Biochemist: The target is a RelE/ParE family toxin of a type II toxin-antitoxin system from Psychrobacter: MSFRLLISEQAEQDMIELAHWYESQQVGLGNRFIDELENTFKIIQNTPQIYVVVYRDVRRGLLRKFPVMVLYLIDNHTIQVIAIMHASRNPLRWQDRVDV

The starting binder is an antibody Fv, with heavy (HC) and light (LC) chains each numbered sequentially: VH: QVQLQQSGPELVRPGASVKISCKASGYTNIDGKMNWVKQRPGQGLEWIGWINTDNGDTKYNEKFKGKATLTVDKSSSTAFMQLSSLTSEDSAVYFCATQGLIKRLYWGQGTTVTVSS VL: DIVMTQAAFSNPVTLGTSASISCRSSKSLVSDKGYNSLYWYLQRPGQSPQLLIYRGSLLMSGVPDRFSGSGSGTDFALRISRVEAEDVGVYYCGQALDDSFTFGTGTKLELK

Predicted complex (target, then binder):
Amino acid sequence: MSFRLLISEQAEQDMIELAHWYESQQVGLGNRFIDELENTFKIIQNTPQIYVVVYRDVRRGLLRKFPVMVLYLIDNHTIQVIAIMHASRNPLRWQDRVDV
Amino acid sequence: QVQLQQSGPELVRPGASVKISCKASGYTNIDGKMNWVKQRPGQGLEWIGWINTDNGDTKYNEKFKGKATLTVDKSSSTAFMQLSSLTSEDSAVYFCATQGLIKRLYWGQGTTVTVSS
Amino acid sequence: DIVMTQAAFSNPVTLGTSASISCRSSKSLVSDKGYNSLYWYLQRPGQSPQLLIYRGSLLMSGVPDRFSGSGSGTDFALRISRVEAEDVGVYYCGQALDDSFTFGTGTKLELK
């Protein structure tokens, strides 16, 4: 049974910025990043608890071919993506998105 | 792979109704929106509306209110569009298109509806 | 309602030369987050539309780099350098700024 996948405005902006950056580094790299991101979302929807909790209830998924993490919550058959960031980024860059 | 399979061609008489089906497979359902688009021969694309396949919510292009009715069978993940009171203006190819990340549309193969006396 | 305007035909082009297709929106397509909610599709005869460019200038995977998108706000262009025979078809711009879609009227790319 697949979970519903919701992406916040900030997480969508994260993805847009990463896609733009990757495309500026190499033509086509932005779209390849999007493809791997979609694959990671499929993994999360199929097995929502597959990735470990890293801060409160936030789970941290990792893309296979990019140094990018997907930060998400699980609630009532809904997956909420709160951040999509370089895996080495300072946790303070996203932790305040859950302290609301 | 994400694939959308639509029902086959329809030949119908004026004044009748027709119901077209669309089933998505291999796709993660981000926001759950299934869009429908009309294209008359030699003409452009007209957005009809979407249905949320998770909860049945709809949004319609005002032009198609009263003409098109969108429904979903949640158990089979099959979306339907019914066109009522058919006229020759309804003769077209109708596409379903699932909405994914970045609002990318994944399109079905199209269903040709021909309204003929 | 947002209106998307395209000329029905491009200027005819010779194989190997450049083509440019314009799209104008009645309203700025710049989102609150600063991206253009503008898409370019190619439709070949008997096929579903193919997304080429999203967000005005980002190419979809597998789209040749001779395709490029430019513009911002209300004025956009799709440029094809070194047109090939496989590029023939109808090009649609589309917007998805609101919780809906609006397509341009389509521009047919013609070869001389």

Where does it sit?

Structural biologist: Mostly on the target's helices. HC Leu101, in CDR-H3, lies against target Ile7, Met15, Leu37, Glu38 and Phe41, a largely hydrophobic patch. The LC loops reach target Glu12, Ile16, His20, Glu23 and Asn31. All structures and outcomes here are computed, with no assay behind them.

Biochemist: What does the mutant HC T28I/D31N/R104M do?

Structural biologist: HC Thr28 rests on target Lys42, HC Asp31 grazes target Leu5, and HC Arg104 has no stable partner. Predicted binding is essentially unchanged, so the start remains the baseline. The mutant's pose is too uncertain to interpret.

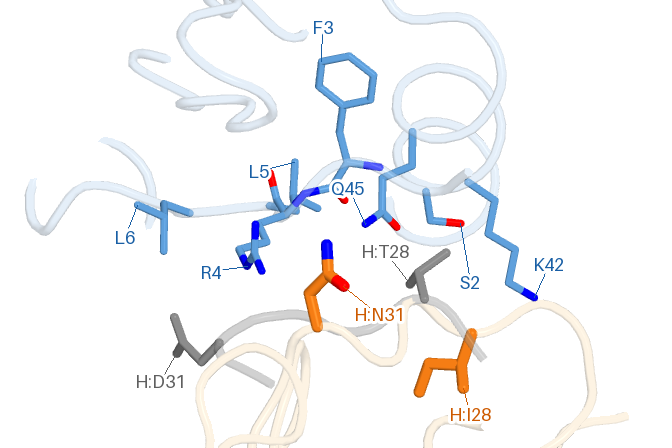
HC T28I/D31N overlaid on the baseline pose near target Leu5 and Lys42, with old side chains gray, new ones orange and target residues blue. These views use one predicted model apiece and draw its polar contacts as dashes; a bond that most other predictions lack is treated as absent in the text.

Biochemist: And HC T28R with LC L58D/L59Y?

Structural biologist: Besides Thr28, this changes CDR-L2, where Leu58 lies against target His20 and Glu23 and Leu59 has a backbone hydrogen bond to target Asn31. The mutant comes out behind in the prediction, without a reliable pose. Like charges may repel, HC Arg28 near target Lys42 and LC Asp58 near target Glu23.

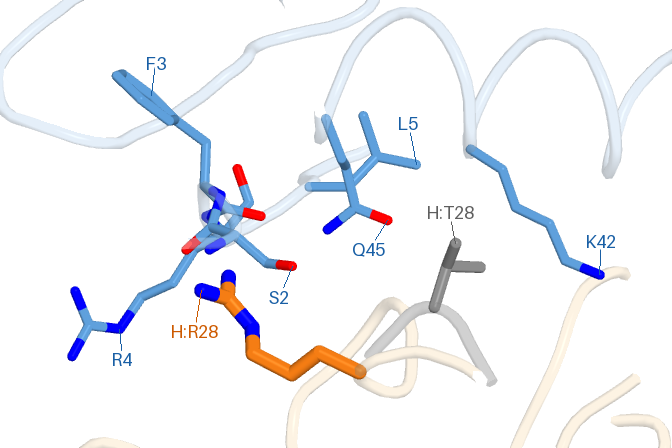
HC T28R overlaid on the baseline pose near target Lys42 and Gln45.

Biochemist: How about HC T28S/D54Y/L101N?

Structural biologist: Thr28 touches target Lys42, Asp54 forms a salt bridge with target Arg4, and Leu101 occupies the hydrophobic patch. Computed binding goes down. The pose is uncertain, but a polar amide in that patch and the loss of Asp54's charge are both plausible costs.

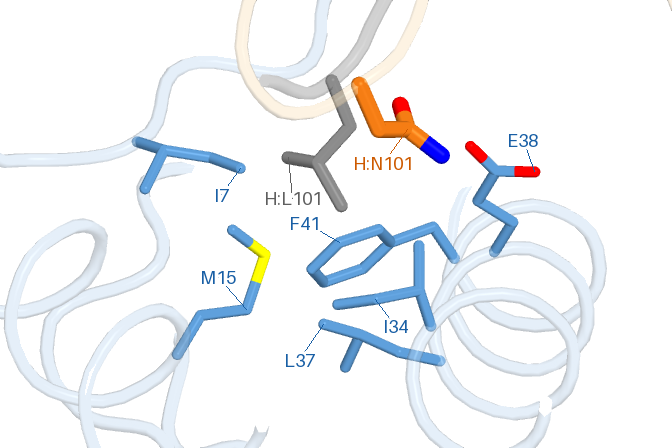
HC L101N overlaid on the baseline pose among target Ile7, Met15, Leu37 and Phe41.

Biochemist: What about HC G26W/L101F with LC L59H?

Structural biologist: HC Gly26 only brushes target Lys42, while HC Leu101 and LC Leu59 make the contacts I described. The modelled interaction stays about level. No dependable pose emerges, though phenylalanine at least keeps HC 101 hydrophobic.

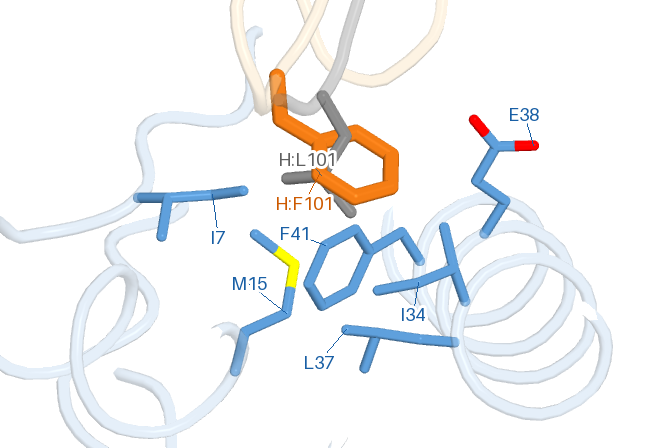
HC L101F with target Met15, Leu37 and Phe41.

Biochemist: Take HC T28P with LC Y35W/Y54R.

Structural biologist: Along with Thr28, this replaces LC Tyr35, which hydrogen-bonds to target Glu12 and touches Ile16, and framework LC Tyr54, which skims target Ala19, Asn31 and Ile34. Predicted binding is reduced. Losing Tyr35's hydroxyl or putting a charge near target Ile34 could hurt, but no trustworthy pose settles it.

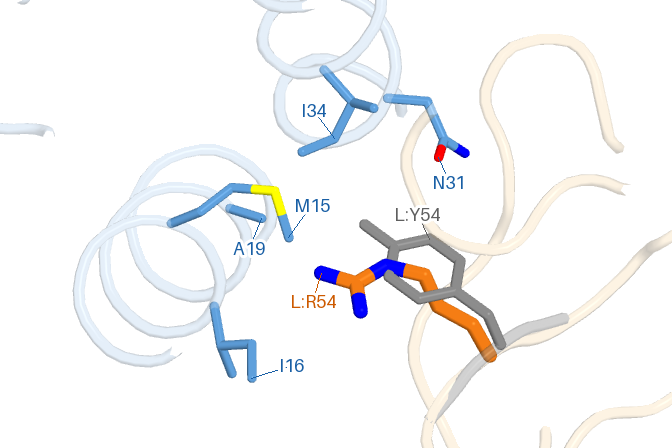
LC Y54R overlaid on the baseline pose near target Ala19, Asn31 and Ile34.

Biochemist: And HC G26R/T28V with LC R55K?

Structural biologist: Both HC residues are by target Lys42. LC Arg55 forms a salt bridge with target Glu12 and leans on Ile16. Computed binding hardly moves, and the baseline stays. In a shifted pose, HC Arg26 finds no lasting partner, HC Val28 touches Lys42, and LC Lys55 keeps Ile16 without the bridge, which may therefore be dispensable.

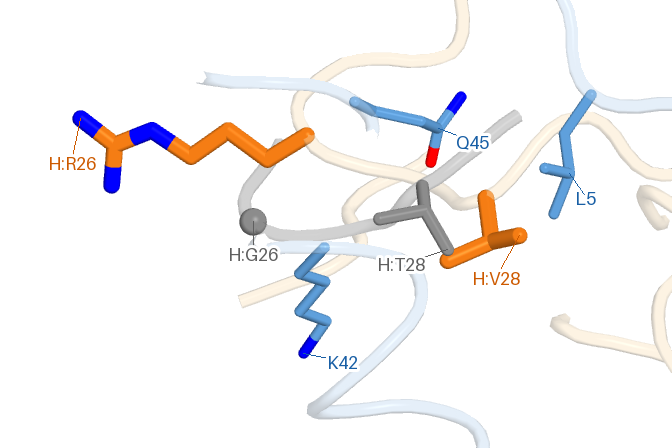
HC G26R/T28V near target Lys42 and Gln45.

Biochemist: What happens with HC Q99N and LC N36A/R55K?

Structural biologist: Neither HC Gln99 nor LC Asn36 has a steady hold on the target, and LC Arg55 has its Glu12 bridge. The mutant comes out far ahead in the prediction and becomes the baseline. LC Lys55 lies on target Ile16 and His20, with a backbone hydrogen bond to His20. HC Ile102 gains target Ile16 and Ile34, and HC Arg104 gains Ile34, while HC Tyr106 loses its hydrogen bond to target Glu38. R55K brought no gain in its earlier company, so the smaller HC Asn99 and LC Ala36, still without target contacts, may help the loops settle.

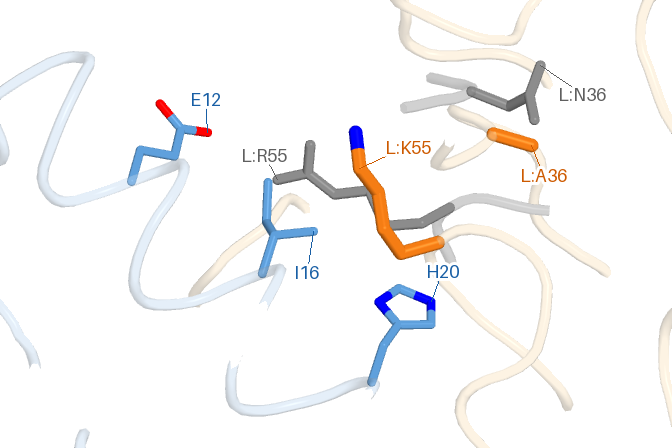
LC N36A/R55K with target Glu12, Ile16 and His20.

Biochemist: From there, HC T28Y/D54Q with LC K55Y?

Structural biologist: HC Thr28 still touches target Lys42, HC Asp54 now barely reaches target Arg4, and LC Lys55 lies across Ile16 and His20. The modelled interaction gets stronger, making this the baseline. HC Tyr28 grazes target Gln45, HC Gln54 rests on Arg4, and LC Tyr55 keeps the lysine's contacts. A ring may cover that surface better than a flexible charged chain, though the swaps share the credit.

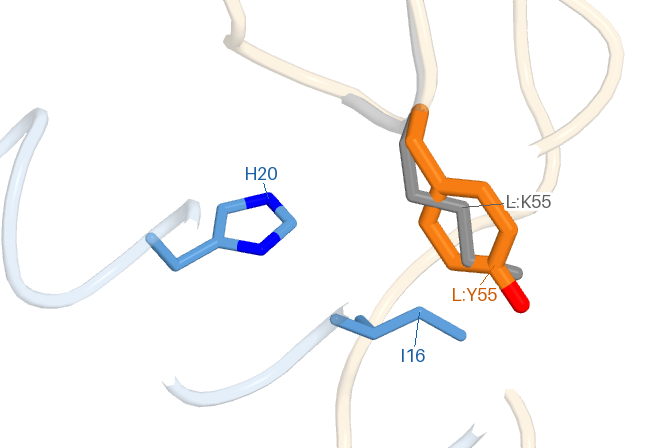
LC K55Y against target Ile16 and His20.

Biochemist: What of HC R104P with LC S57G/L59Y?

Structural biologist: In this baseline, HC Arg104 forms salt bridges with target Asp35 and Glu38, hydrogen-bonds to Asn31 and lies on Ile34. LC Ser57 and Leu59 only skim the target around Glu23. Predicted binding is reduced. HC Pro104 holds none of the arginine's partners, while the LC contacts at the swapped positions stay marginal. HC Lys103 picks up Asn31 and Ile34, but apparently cannot make up for the bridges.

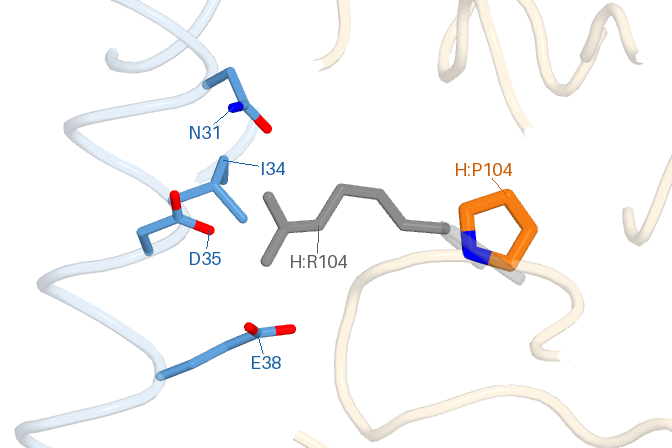
HC R104P with target Asn31, Ile34, Asp35 and Glu38.

Biochemist: And HC I30L with LC Y55R/L58M?

Structural biologist: HC Ile30 sits on target Glu38 and Phe41, LC Tyr55 on Ile16 and His20, and LC Leu58 on Ala19, His20 and Glu23. Computed binding goes down sharply. HC Leu30 loses Glu38, and LC Arg55 loses His20 without regaining the Glu12 bridge. LC Met58 adds target Gly30, but those losses probably outweigh it.

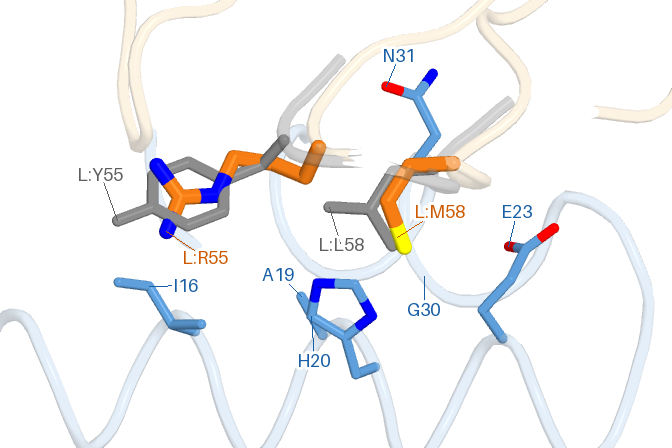
LC Y55R/L58M with target Ile16, His20, Glu23 and Gly30.

Biochemist: How does HC I30V/Q54N/R104M fare?

Structural biologist: Ile30 touches target Glu38 and Phe41, Gln54 touches Arg4, and Arg104 pairs with Asp35 and Glu38. The mutant falls behind in the prediction. The pose shifts, Val30 trades Glu38 for target Lys42, Asn54 merely grazes target Ser2, and Met104 has no stable contact. R104M was part of a neutral mutant when the arginine had no partner, but now it removes salt bridges, a likely cost.

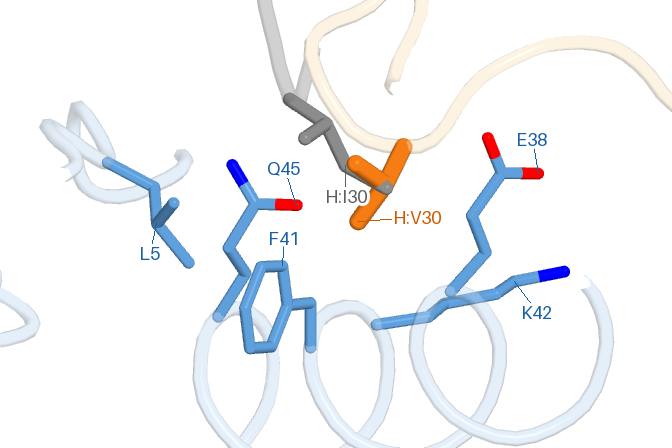
HC I30V with target Glu38, Phe41 and Lys42.

Biochemist: What about HC Y28Q/N29S with LC L58I?

Structural biologist: HC Tyr28 brushes target Gln45, HC Asn29 has a backbone hydrogen bond to it, and LC Leu58 touches target Ala19, His20 and Glu23. Predicted binding is improved, and this becomes the baseline. HC Gln28 only grazes target Lys42, HC Ser29 has no steady contact, and HC Gln54 leaves Arg4. LC Ile58, however, adds target Gly30 and Asn31. Its branched shape may fit better between the helices, although the swap is not isolated.

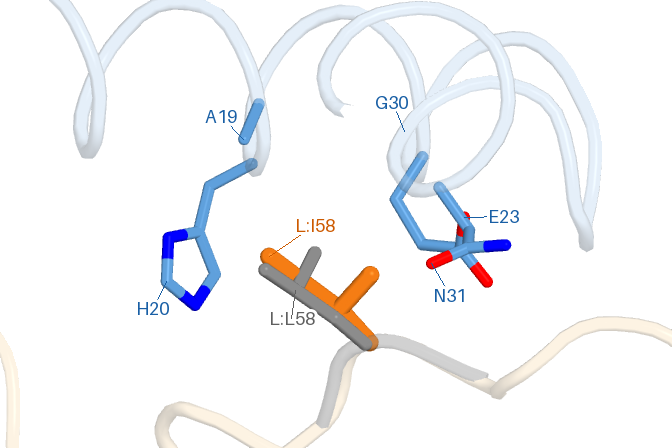
LC L58I with target Ala19, His20, Glu23, Gly30 and Asn31.

Biochemist: And HC I30V/R104M with LC I58L?

Structural biologist: HC Ile30 now covers target Leu5, Glu38, Phe41 and Lys42, HC Arg104 has its bridges, and LC Ile58 reaches Gly30 and Asn31. The modelled interaction gets weaker. HC Val30 keeps those contacts and adds a backbone hydrogen bond to target Gln45. The likelier causes are HC Met104, which loses the arginine's partners, and LC Leu58, which loses Gly30 and Asn31.

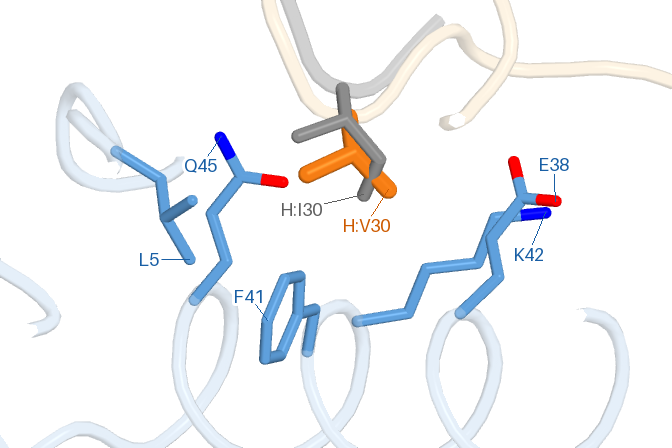
HC I30V with target Leu5, Phe41, Lys42 and Gln45.

Biochemist: Suppose it is HC Q28I/R104M with LC I58L?

Structural biologist: HC Gln28 barely meets target Lys42, and the other two residues are as just described. This mutant comes out far behind in the prediction. HC Ile28 does settle on Lys42, but the same losses recur at HC 104 and LC 58, and HC Ile30 leaves target Leu5. The contacts don't clearly explain the steeper drop.

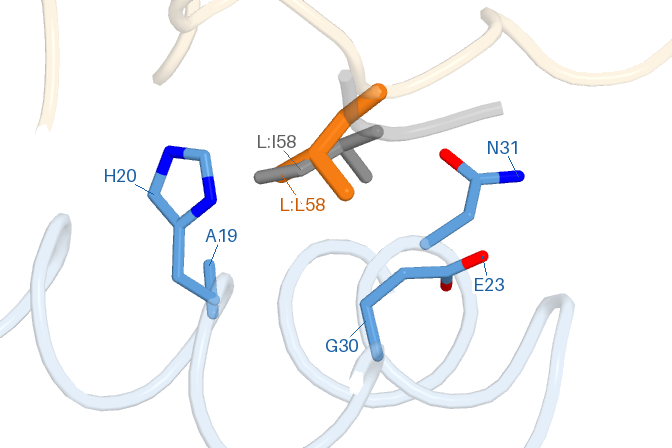
LC I58L with target His20, Glu23, Gly30 and Asn31.

Biochemist: What does HC Q28T/S29L/Q54D do?

Structural biologist: Gln28 skims target Lys42, while Ser29 and Gln54 have no regular partners. Computed binding goes down. Thr28 and Leu29 just brush target Gln45, and Asp54 does not recover its bridge to Arg4. HC Ile30 loses target Leu5, so its neighbors may affect how it sits.

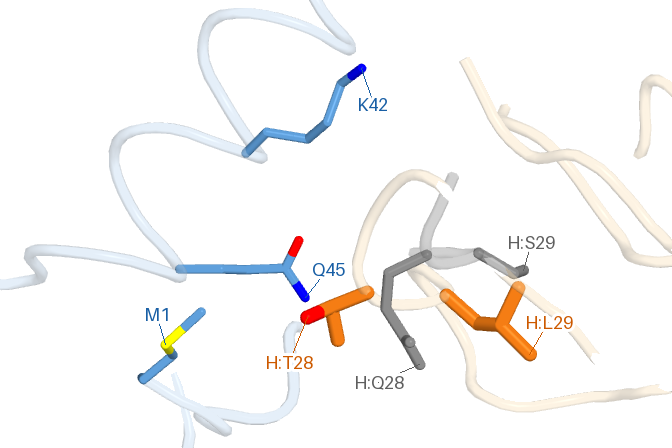
HC Q28T/S29L near target Lys42 and Gln45.

Biochemist: And LC K33H/Y55Q/I58N?

Structural biologist: Lys33 touches target Gln13 and has a backbone hydrogen bond to it, Tyr55 covers Ile16 and His20, and Ile58 spans Ala19, His20, Glu23, Gly30 and Asn31. Predicted binding is greatly reduced. His33 loses the hydrogen bond, Gln55 hardly reaches Ile16, and Asn58 keeps only Glu23. These amides probably offer too little nonpolar surface to cover the helix.

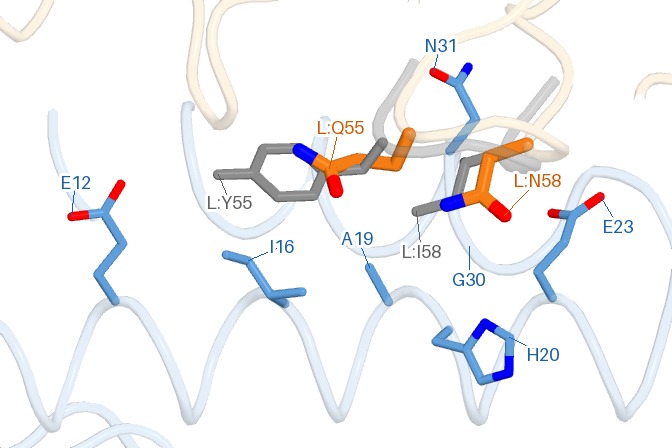
LC Y55Q/I58N with target Ile16, His20 and Glu23.

Biochemist: So which design is best overall?

Structural biologist: The one carrying HC T28Q/N29S/D54Q/Q99N and LC N36A/R55Y/L58I. It comes out far ahead of the start in the prediction, with a confidently modelled interface: VH: QVQLQQSGPELVRPGASVKISCKASGYQSIDGKMNWVKQRPGQGLEWIGWINTQNGDTKYNEKFKGKATLTVDKSSSTAFMQLSSLTSEDSAVYFCATNGLIKRLYWGQGTTVTVSS VL: DIVMTQAAFSNPVTLGTSASISCRSSKSLVSDKGYASLYWYLQRPGQSPQLLIYYGSILMSGVPDRFSGSGSGTDFALRISRVEAEDVGVYYCGQALDDSFTFGTGTKLELK

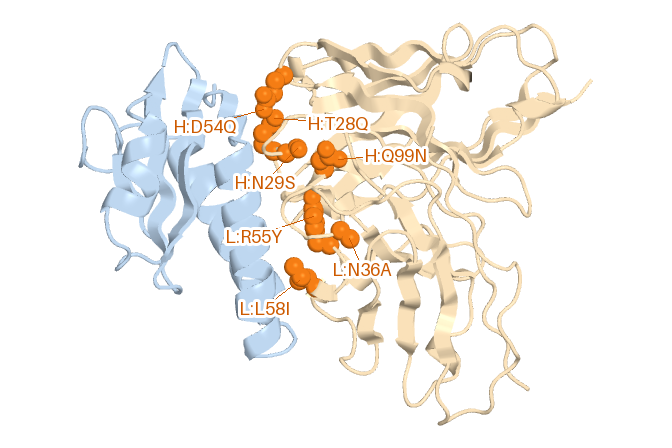
The final complex, with the target pale blue, the binder pale orange and side chains that differ from the start as orange spheres.

Biochemist: What does this target want from a binder?

Structural biologist: With the caveat that swaps always came in groups, the predictions favor hydrophobic side chains at HC 101 and 102, against target Met15 and Ile34, with Leu101 also reaching Leu37 and Phe41. HC Ile30 covers target Leu5 and Phe41, and HC Arg104 supplies a positive charge for target Asp35 and Glu38. On the LC, they favor Tyr55 over target Ile16 and His20, and Ile58 reaching Gly30 and Asn31. These are flanked by LC Lys33 on target Gln13, LC Tyr35 on Ile16 and His20, and LC Tyr54 hydrogen-bonded to Asn31. The smaller HC Asn99 and LC Ala36 may help indirectly.

The predictions argue against polar replacements at HC 101 or LC 58, against glutamine or a return to arginine at LC 55, and against removing HC Arg104 once its salt bridges have formed.